# A nanobody against a methyltransferase DNA-binding domain

The surface this nanobody covers is made of short helices and the loops between them, with exposed tyrosines, positively charged side chains and open stretches of backbone. It belongs to a gammaproteobacterial protein containing a methylated-DNA-[protein]-cysteine S-methyltransferase DNA-binding domain.

Target sequence: MATNESECKQAILACLASIPSGQVCSYGKIASLAGHPGKARYVAYILKQLPKDSRIPWHRIINAQGKCSFPIGSDKFLEQTSLLETEGVPMPLSSTSMCQYLWLG

Starting nanobody: QVQLQESGGGLVQAGGSLRLSCAVSGSSVSNYDMDWYRQAPGKQRELVASLIGFGVTLYADSVKGRFTITRDNAKNTVYLQMNSLKPEDTAVYYCHAERDGDDVFAPPKRYWGQGTQVTVSS

The two are predicted to dock like this:
Amino acid sequence: MATNESECKQAILACLASIPSGQVCSYGKIASLAGHPGKARYVAYILKQLPKDSRIPWHRIINAQGKCSFPIGSDKFLEQTSLLETEGVPMPLSSTSMCQYLWLG
Amino acid sequence: QVQLQESGGGLVQAGGSLRLSCAVSGSSVSNYDMDWYRQAPGKQRELVASLIGFGVTLYADSVKGRFTITRDNAKNTVYLQMNSLKPEDTAVYYCHAERDGDDVFAPPKRYWGQGTQVTVSS
Repeated sequence: MATNESECKQAILACLASIPSGQVCSYGKIASLAGHPGKARYVAYILKQLPKDSRIPWHRIINAQGKCSFPIGSDKFLEQTSLLETEGVPMPLSSTSMCQYLWLG
Repeated sequence: QVQLQESGGGLVQAGGSLRLSCAVSGSSVSNYDMDWYRQAPGKQRELVASLIGFGVTLYADSVKGRFTITRDNAKNTVYLQMNSLKPEDTAVYYCHAERDGDDVFAPPKRYWGQGTQVTVSS
């Protein structure tokens, strides 16, 4: 049966919801865990479409370099940084420090 | 090796239409997020249209409603249908393919075509 966007979106949302507090994951790893390797940009698209009151822990998603995807100093950048620091994740992460906070499923 | 070859550019009067093609070889087009970029003389290359996972299409505001990105998996080809063309659409148009690396730290794999010139006269 052909995969539709609704089934794929549900799988991605389930993986996103599973990231534990105090850990982070990359867009590409979420795509892979959801069964759709190579679809990092689609994960980013899903995150941008989240409603304002979503309980999905979008703040736990970082790029492959351990950086927020938002402009430094923007409202979203500050919000993500504050949420992660509250969870015990030091910001900014480096490629060296990032490994101890990565969720790998 | 993945290679991208654009075609379909040319000279067209304002209000006209063109369809660009990007033939993909060396891999299935369905494995990649596919983009069209353009670059006008003296300007930075800008994203025009994207076709990402599961058929989701995204467009720059300047082309919404006029341009359509599509894919034909059987021909392994991506298209950009450009309608209601304006002189400001004059640029070299580039096909771009992108896929995540397999590792958290791996950079994405990216490929560029050589470009096709579109010139819109008034």

All structures and outcomes here are computed, and none has been tested by experiment. Each design is compared with the parent sequence, meaning the best one so far. Swaps are always in the nanobody, whose binding loops are CDR1, CDR2 and CDR3. Residues are numbered sequentially along each chain, without an antibody numbering scheme.

## Around the target's Lys39, Tyr42 and Tyr45

What does N31S/F54P do, given that Asn31 in CDR1 has no lasting contact and Phe54 in CDR2 rests against the target's Cys8, His36, Lys39 and Tyr42? The design is superior by the score and becomes the parent sequence. Pro54 sits against target Glu5, Cys8 and Tyr42, while Ser31 grazes Lys39. That lysine gains a salt bridge from the binder's Asp33 and a hydrogen bond from the backbone of Tyr32. Removing the phenyl ring may free it to reach CDR1, but neither swap can be credited alone.

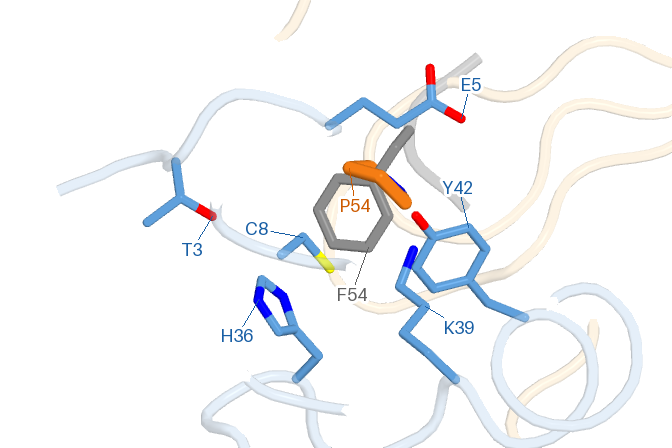
F54P near target Glu5, Cys8, Lys39 and Tyr42, with the old side chain gray, the new one orange and target residues blue. Only one of the repeated predictions is pictured each time, with dashes for its possible hydrogen bonds; the description keeps to bonds found in a majority of the models.

Can D33Q replace the CDR1 aspartate that pairs with target Lys39 and lies against Arg41? By the score it is far inferior, and no reliable binding pose emerges. Glutamine is longer and neutral, so it probably fails to supply the negative charge these basic residues favor.

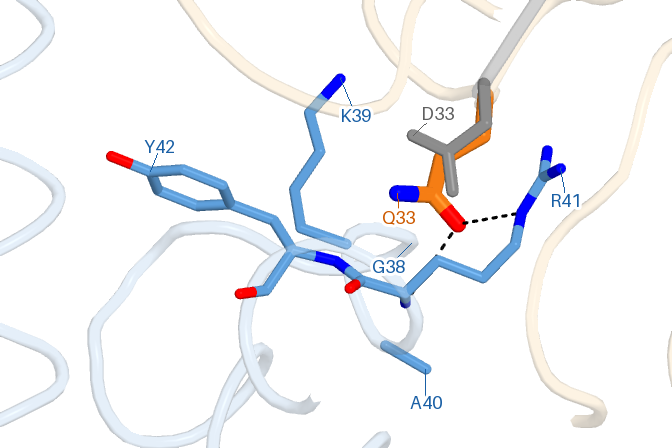
D33Q beside target Lys39, Arg41 and Tyr42.

What about G101R, at a CDR3 glycine that only brushes the target's Gly28 and Lys29? The score is essentially unchanged, and the parent sequence stays. Arg101 finds no stable partner, and contacts gained by the binder's Asp100 may offset those lost by Asp102.

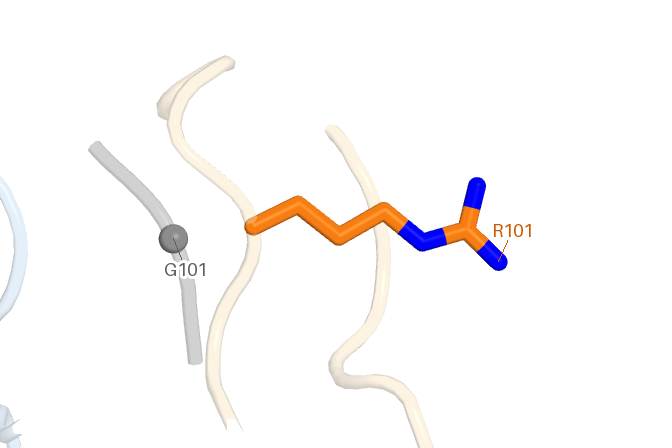
G101R, with no target residue close enough to be drawn.

How does L58K fare, where the CDR2 leucine just reaches target Tyr45? This design is superior by the score, so Lys58 is carried forward. Its long hydrocarbon stem can lie along an aromatic ring, and it now rests on Tyr45. CDR3 also changes: the backbone of Asp102 hydrogen-bonds to target Ser26 and Lys29, and Asp103 forms a salt bridge with Lys29. The gain may therefore be partly indirect.

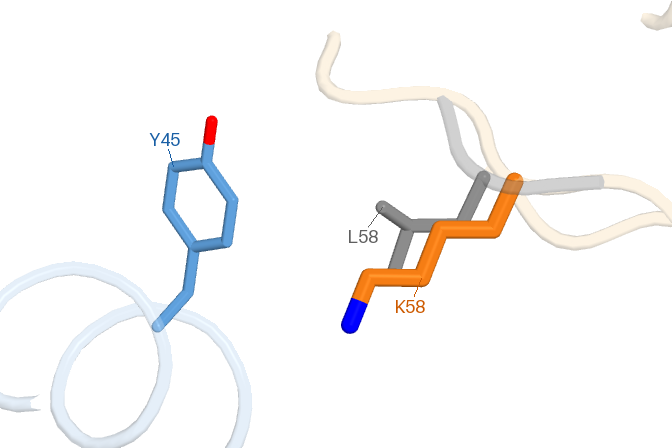
L58K next to target Tyr45.

## CDR3 and the surrounding loops

What follows from G53N/D103Y, when Gly53 in CDR2 lightly touches target Lys39 and Tyr42, and Asp103 in CDR3 pairs with Lys29? The pair is far inferior by the score, with no dependable placement on the target. Asparagine may crowd a tight turn, and tyrosine gives up the negative charge. Either could be responsible.

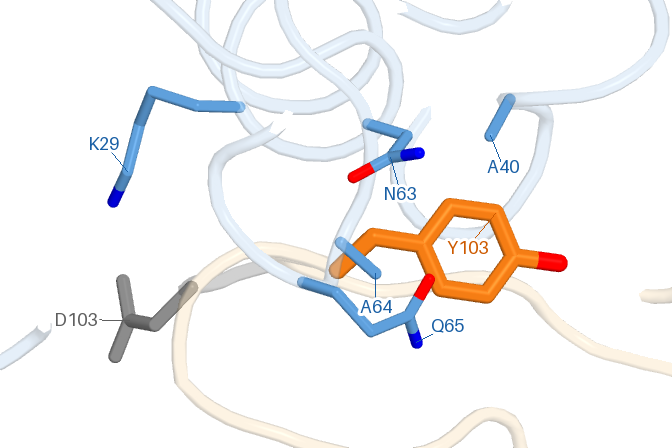
D103Y, laid onto the earlier design's pose, near target Lys29, Asn63, Ala64 and Gln65.

Does D102T suit a position that hydrogen-bonds to target Ser32 and, through its backbone, to Ser26 and Lys29? The score marks it as greatly inferior, and the pose becomes uncertain. Threonine is uncharged and branches close to the backbone, which may disturb the loop shape behind those bonds.

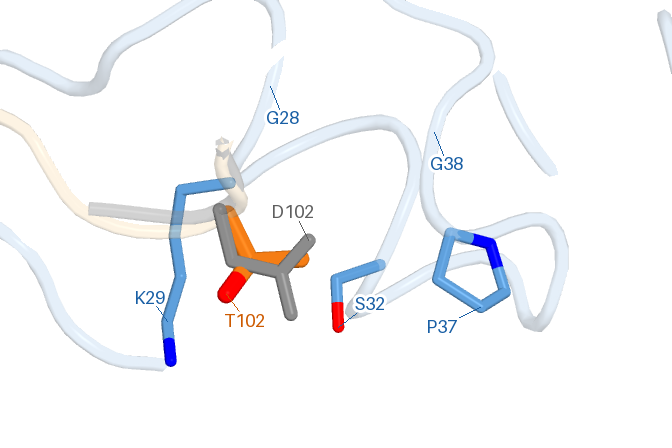
D102T near target Gly28, Lys29 and Ser32.

Arg99 in CDR3 hydrogen-bonds to the backbone of target Pro37 and leans on Gly38, so what happens with R99L? The design is much inferior by the score and has no convincing pose. Leucine's side chain cannot donate a hydrogen bond, which likely removes an anchor on this target loop.

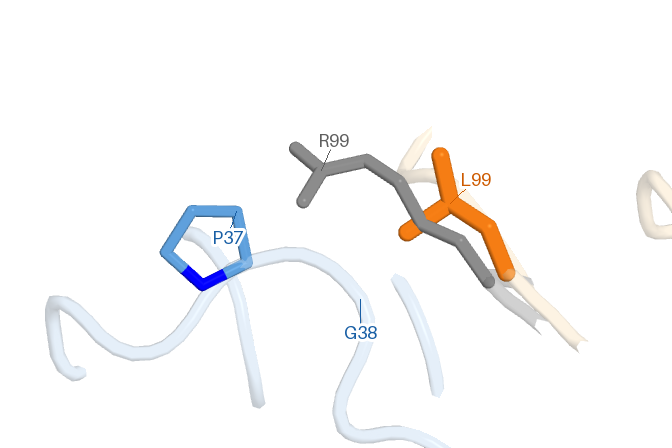
R99L beside target Pro37 and Gly38.

How does D100E/F105L compare, given that Asp100 touches target Ala40, while Phe105 contacts Gln65 and Met98 and shares a backbone hydrogen bond with Ala64? It is inferior by a wide margin in the score, and its placement is unresolved. The longer acid may fit poorly, or leucine may cover less than the aromatic ring does. The two effects cannot be separated.

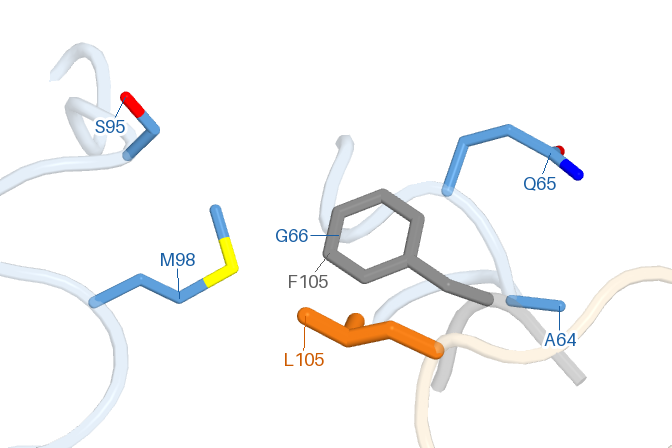
F105L near target Ala64, Gln65 and Met98.

What of D103E/V104R, which changes the partner of target Lys29 and a valine loosely surrounded by Ser26, the Ile62 to Gly66 loop, Met98 and Leu102? By the score this is far inferior, and no trustworthy complex is predicted. Glutamate keeps the charge but shifts it, while arginine brings bulk and charge to a partly nonpolar patch. Either or both may be at fault.

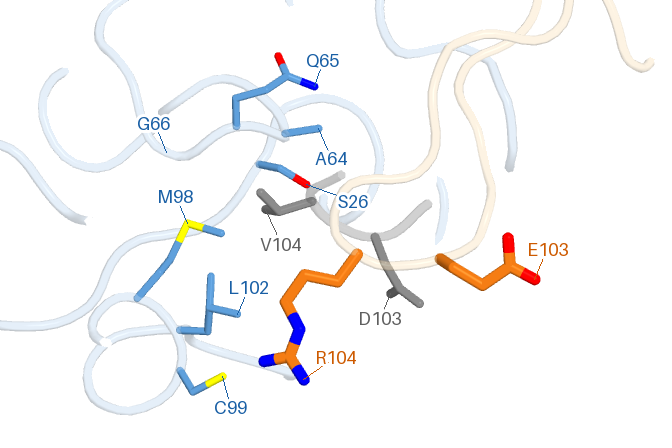
D103E/V104R near target Ser26, Ala64, Met98 and Leu102.

## CDR2 and CDR1 beside the target's Tyr42 and Lys39

What does P54H do where proline nestles against target Glu5, Cys8 and Tyr42? The score rates it far inferior, and the nanobody has no settled pose. Histidine is more polar and lacks proline's backbone constraint, which may be shaping CDR2.

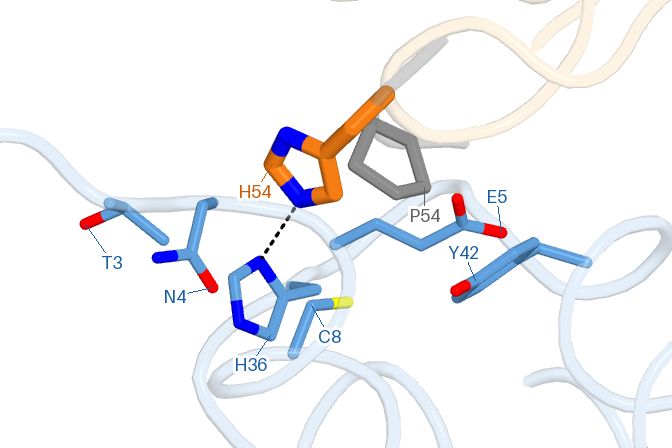
P54H among target Glu5, Cys8, His36 and Tyr42.

And P54R, at the same proline beside target Glu5, Cys8 and Tyr42? It too is greatly inferior by the score, without a reliable pose, even though arginine could in principle pair with Glu5. Phenylalanine is accommodated in the starting design, so polarity may matter more here than size alone.

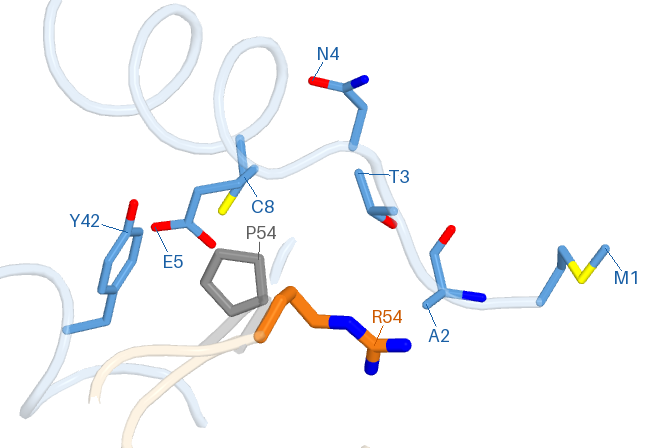
P54R near target Glu5, Cys8 and Tyr42.

Does Y32I matter, when this CDR1 tyrosine bonds to target Lys39 only through its backbone? The design proves far inferior by the score, and its position on the target is uncertain. The contacts do not explain this, though the ring may support the nanobody's own loops.

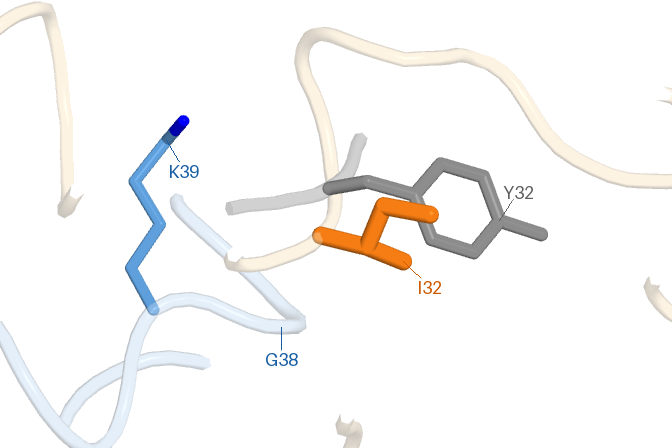
Y32I beside target Gly38 and Lys39.

## Along the target from Gly38 to Tyr45

What comes of D100S, at the CDR3 aspartate that rests against target Ala40? The design is superior by the score and takes over as the parent sequence. Ser100 hydrogen-bonds to the backbone of target Gly38, Lys39 and Ala40, and its own backbone also bonds to Gly38. A small hydroxyl group, able to donate and accept, seems well suited to this turn. The gain comes despite the binder's Asp102 losing its hydrogen bonds.

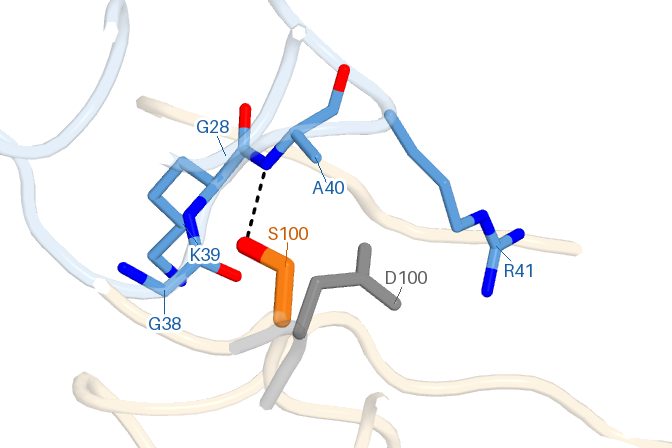
D100S against target Gly38, Lys39 and Ala40.

How does K58V affect the design, with Lys58 lying on target Tyr45? The score comes out about level, and Lys58 is kept. Valine makes no persistent contact, while the binder's Asp102 regains bonds to target Ser26 and Ser32. Touching Tyr45 from position 58 therefore looks dispensable in this parent sequence.

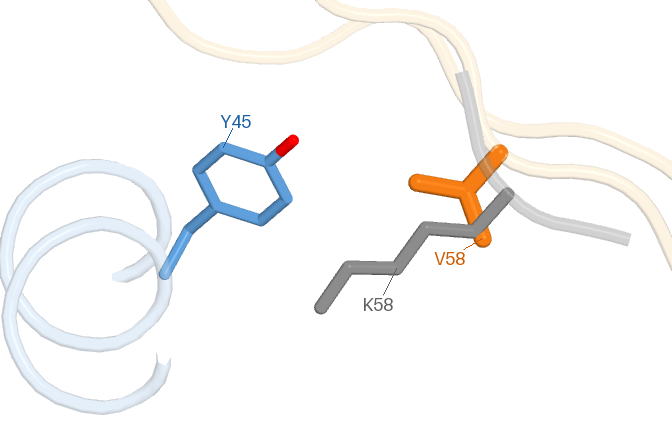
K58V next to target Tyr45.

What does S50G do to a CDR2 site that hydrogen-bonds to target Arg41? The design is comparable by the score and is not adopted. Glycine loses the bond, but the binder's Asp35 and Glu98 still pair with Arg41 and probably suffice.

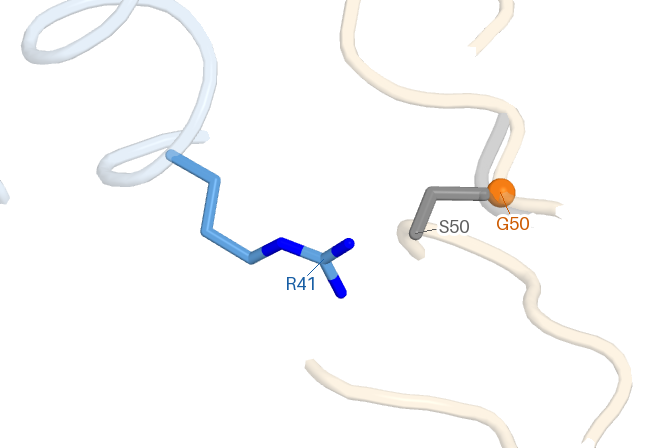
S50G beside target Arg41.

Where does S31K/Y32E land, given that Ser31 skims target Lys39 and the backbone of Tyr32 bonds to it? It is far inferior by the score. Both contacts survive, but the binder's Arg99 loses target Pro37, and Ser100 loses its bond to Lys39. As with Y32I, the missing ring may unsettle the loops, although Lys31 also puts a positive charge near the target's lysine.

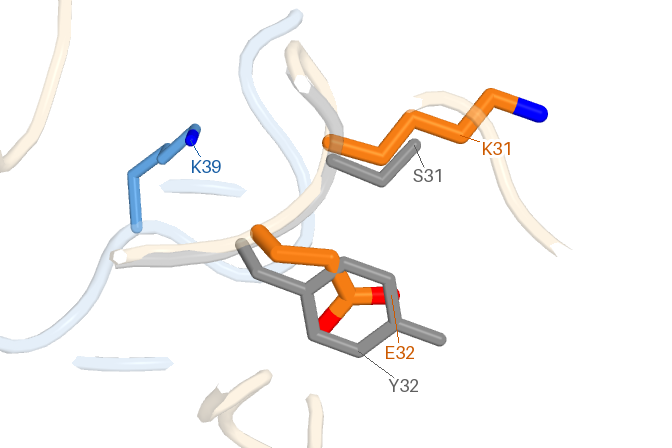
S31K/Y32E near target Lys39.

How does S50D fare in place of the serine bonded to target Arg41? There is little difference by the score, so Ser50 stays. Asp50 forms a salt bridge with Arg41, but the binder's Glu98 loses its own. The arginine appears simply to trade partners.

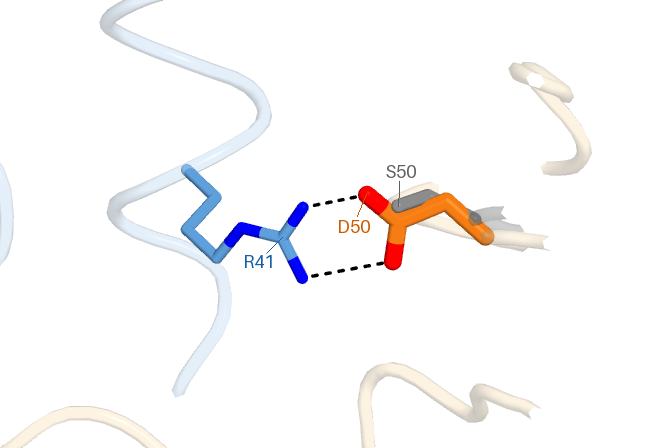
S50D beside target Arg41.

What happens with S100R, where serine bonds along the target backbone from Gly38 to Ala40? The score shows it to be far inferior. Arg100 keeps the backbone bond to Gly38 and touches Ala40, but the side-chain hydrogen bonds disappear. Arginine is probably too long for the turn, and its charge is a poor match for this basic surface.

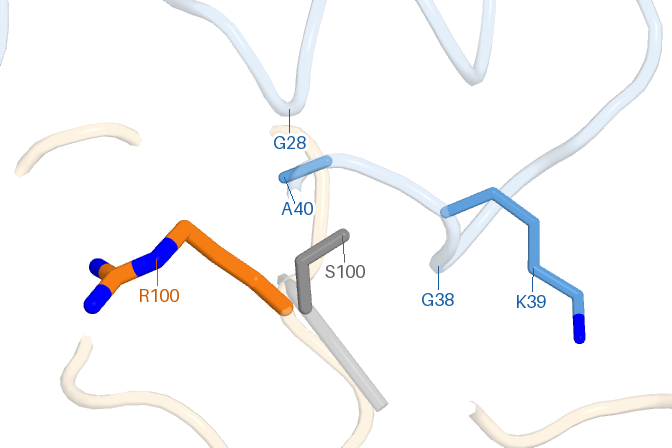
S100R near target Gly38, Lys39 and Ala40.

And S100G, which removes that serine's side chain from the target's Gly38 to Ala40 turn? It is inferior by the score, though less severely than arginine. Gly100 retains only the backbone bond to Gly38, suggesting that the hydroxyl contributes something that small size alone cannot.

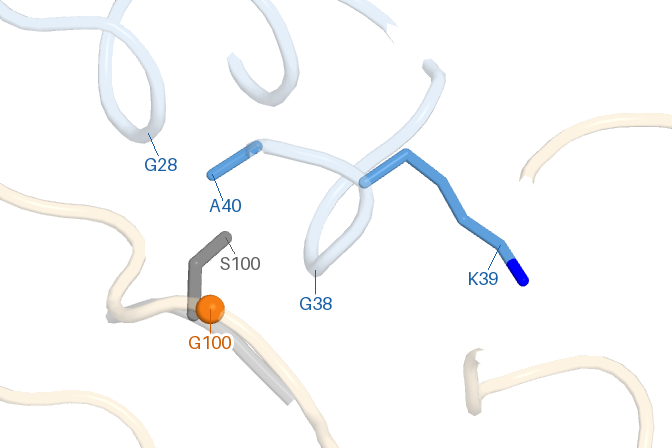
S100G near target Gly38, Lys39 and Ala40.

## The whole interface

The best design overall carries N31S/F54P/L58K/D100S. It is far superior to the start by the score, although its predicted interface is only moderately confident.

Final nanobody: QVQLQESGGGLVQAGGSLRLSCAVSGSSVSSYDMDWYRQAPGKQRELVASLIGPGVTKYADSVKGRFTITRDNAKNTVYLQMNSLKPEDTAVYYCHAERSGDDVFAPPKRYWGQGTQVTVSS

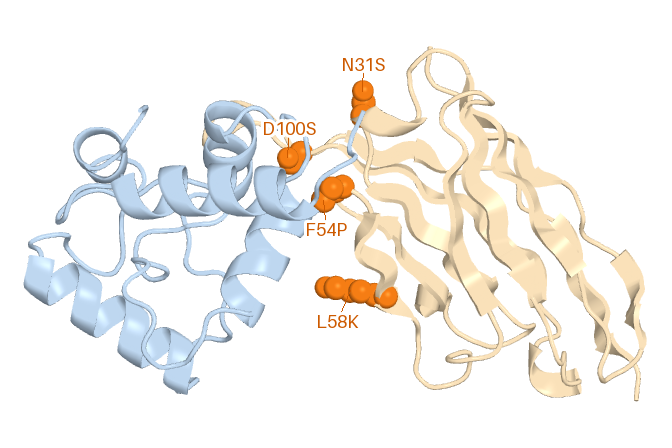
The final complex, with the target pale blue, the binder pale orange and side chains that differ from the start as orange spheres.

The predictions favor a binder that meets the target's basic residues with acids: Asp33 for Lys39, and Asp35 and Glu98 for Arg41. They also favor hydrogen bonds to the target backbone from Pro37 to Ala40, supplied by Arg99 and a small hydroxyl side chain at position 100. Nonpolar contacts complete the modelled interface, with the binder's Ile52, Pro54 and Val56 around target Tyr42 and Tyr45, and Val104 and Phe105 toward Leu102 and Met98.

Binder positions 50, 58 and 101 tolerate some change, while Tyr32 and Asp102 look worth keeping. The predictions argue against neutralizing Asp33, putting leucine at 99, placing large polar side chains at 54, and either greatly enlarging or removing the side chain at 100.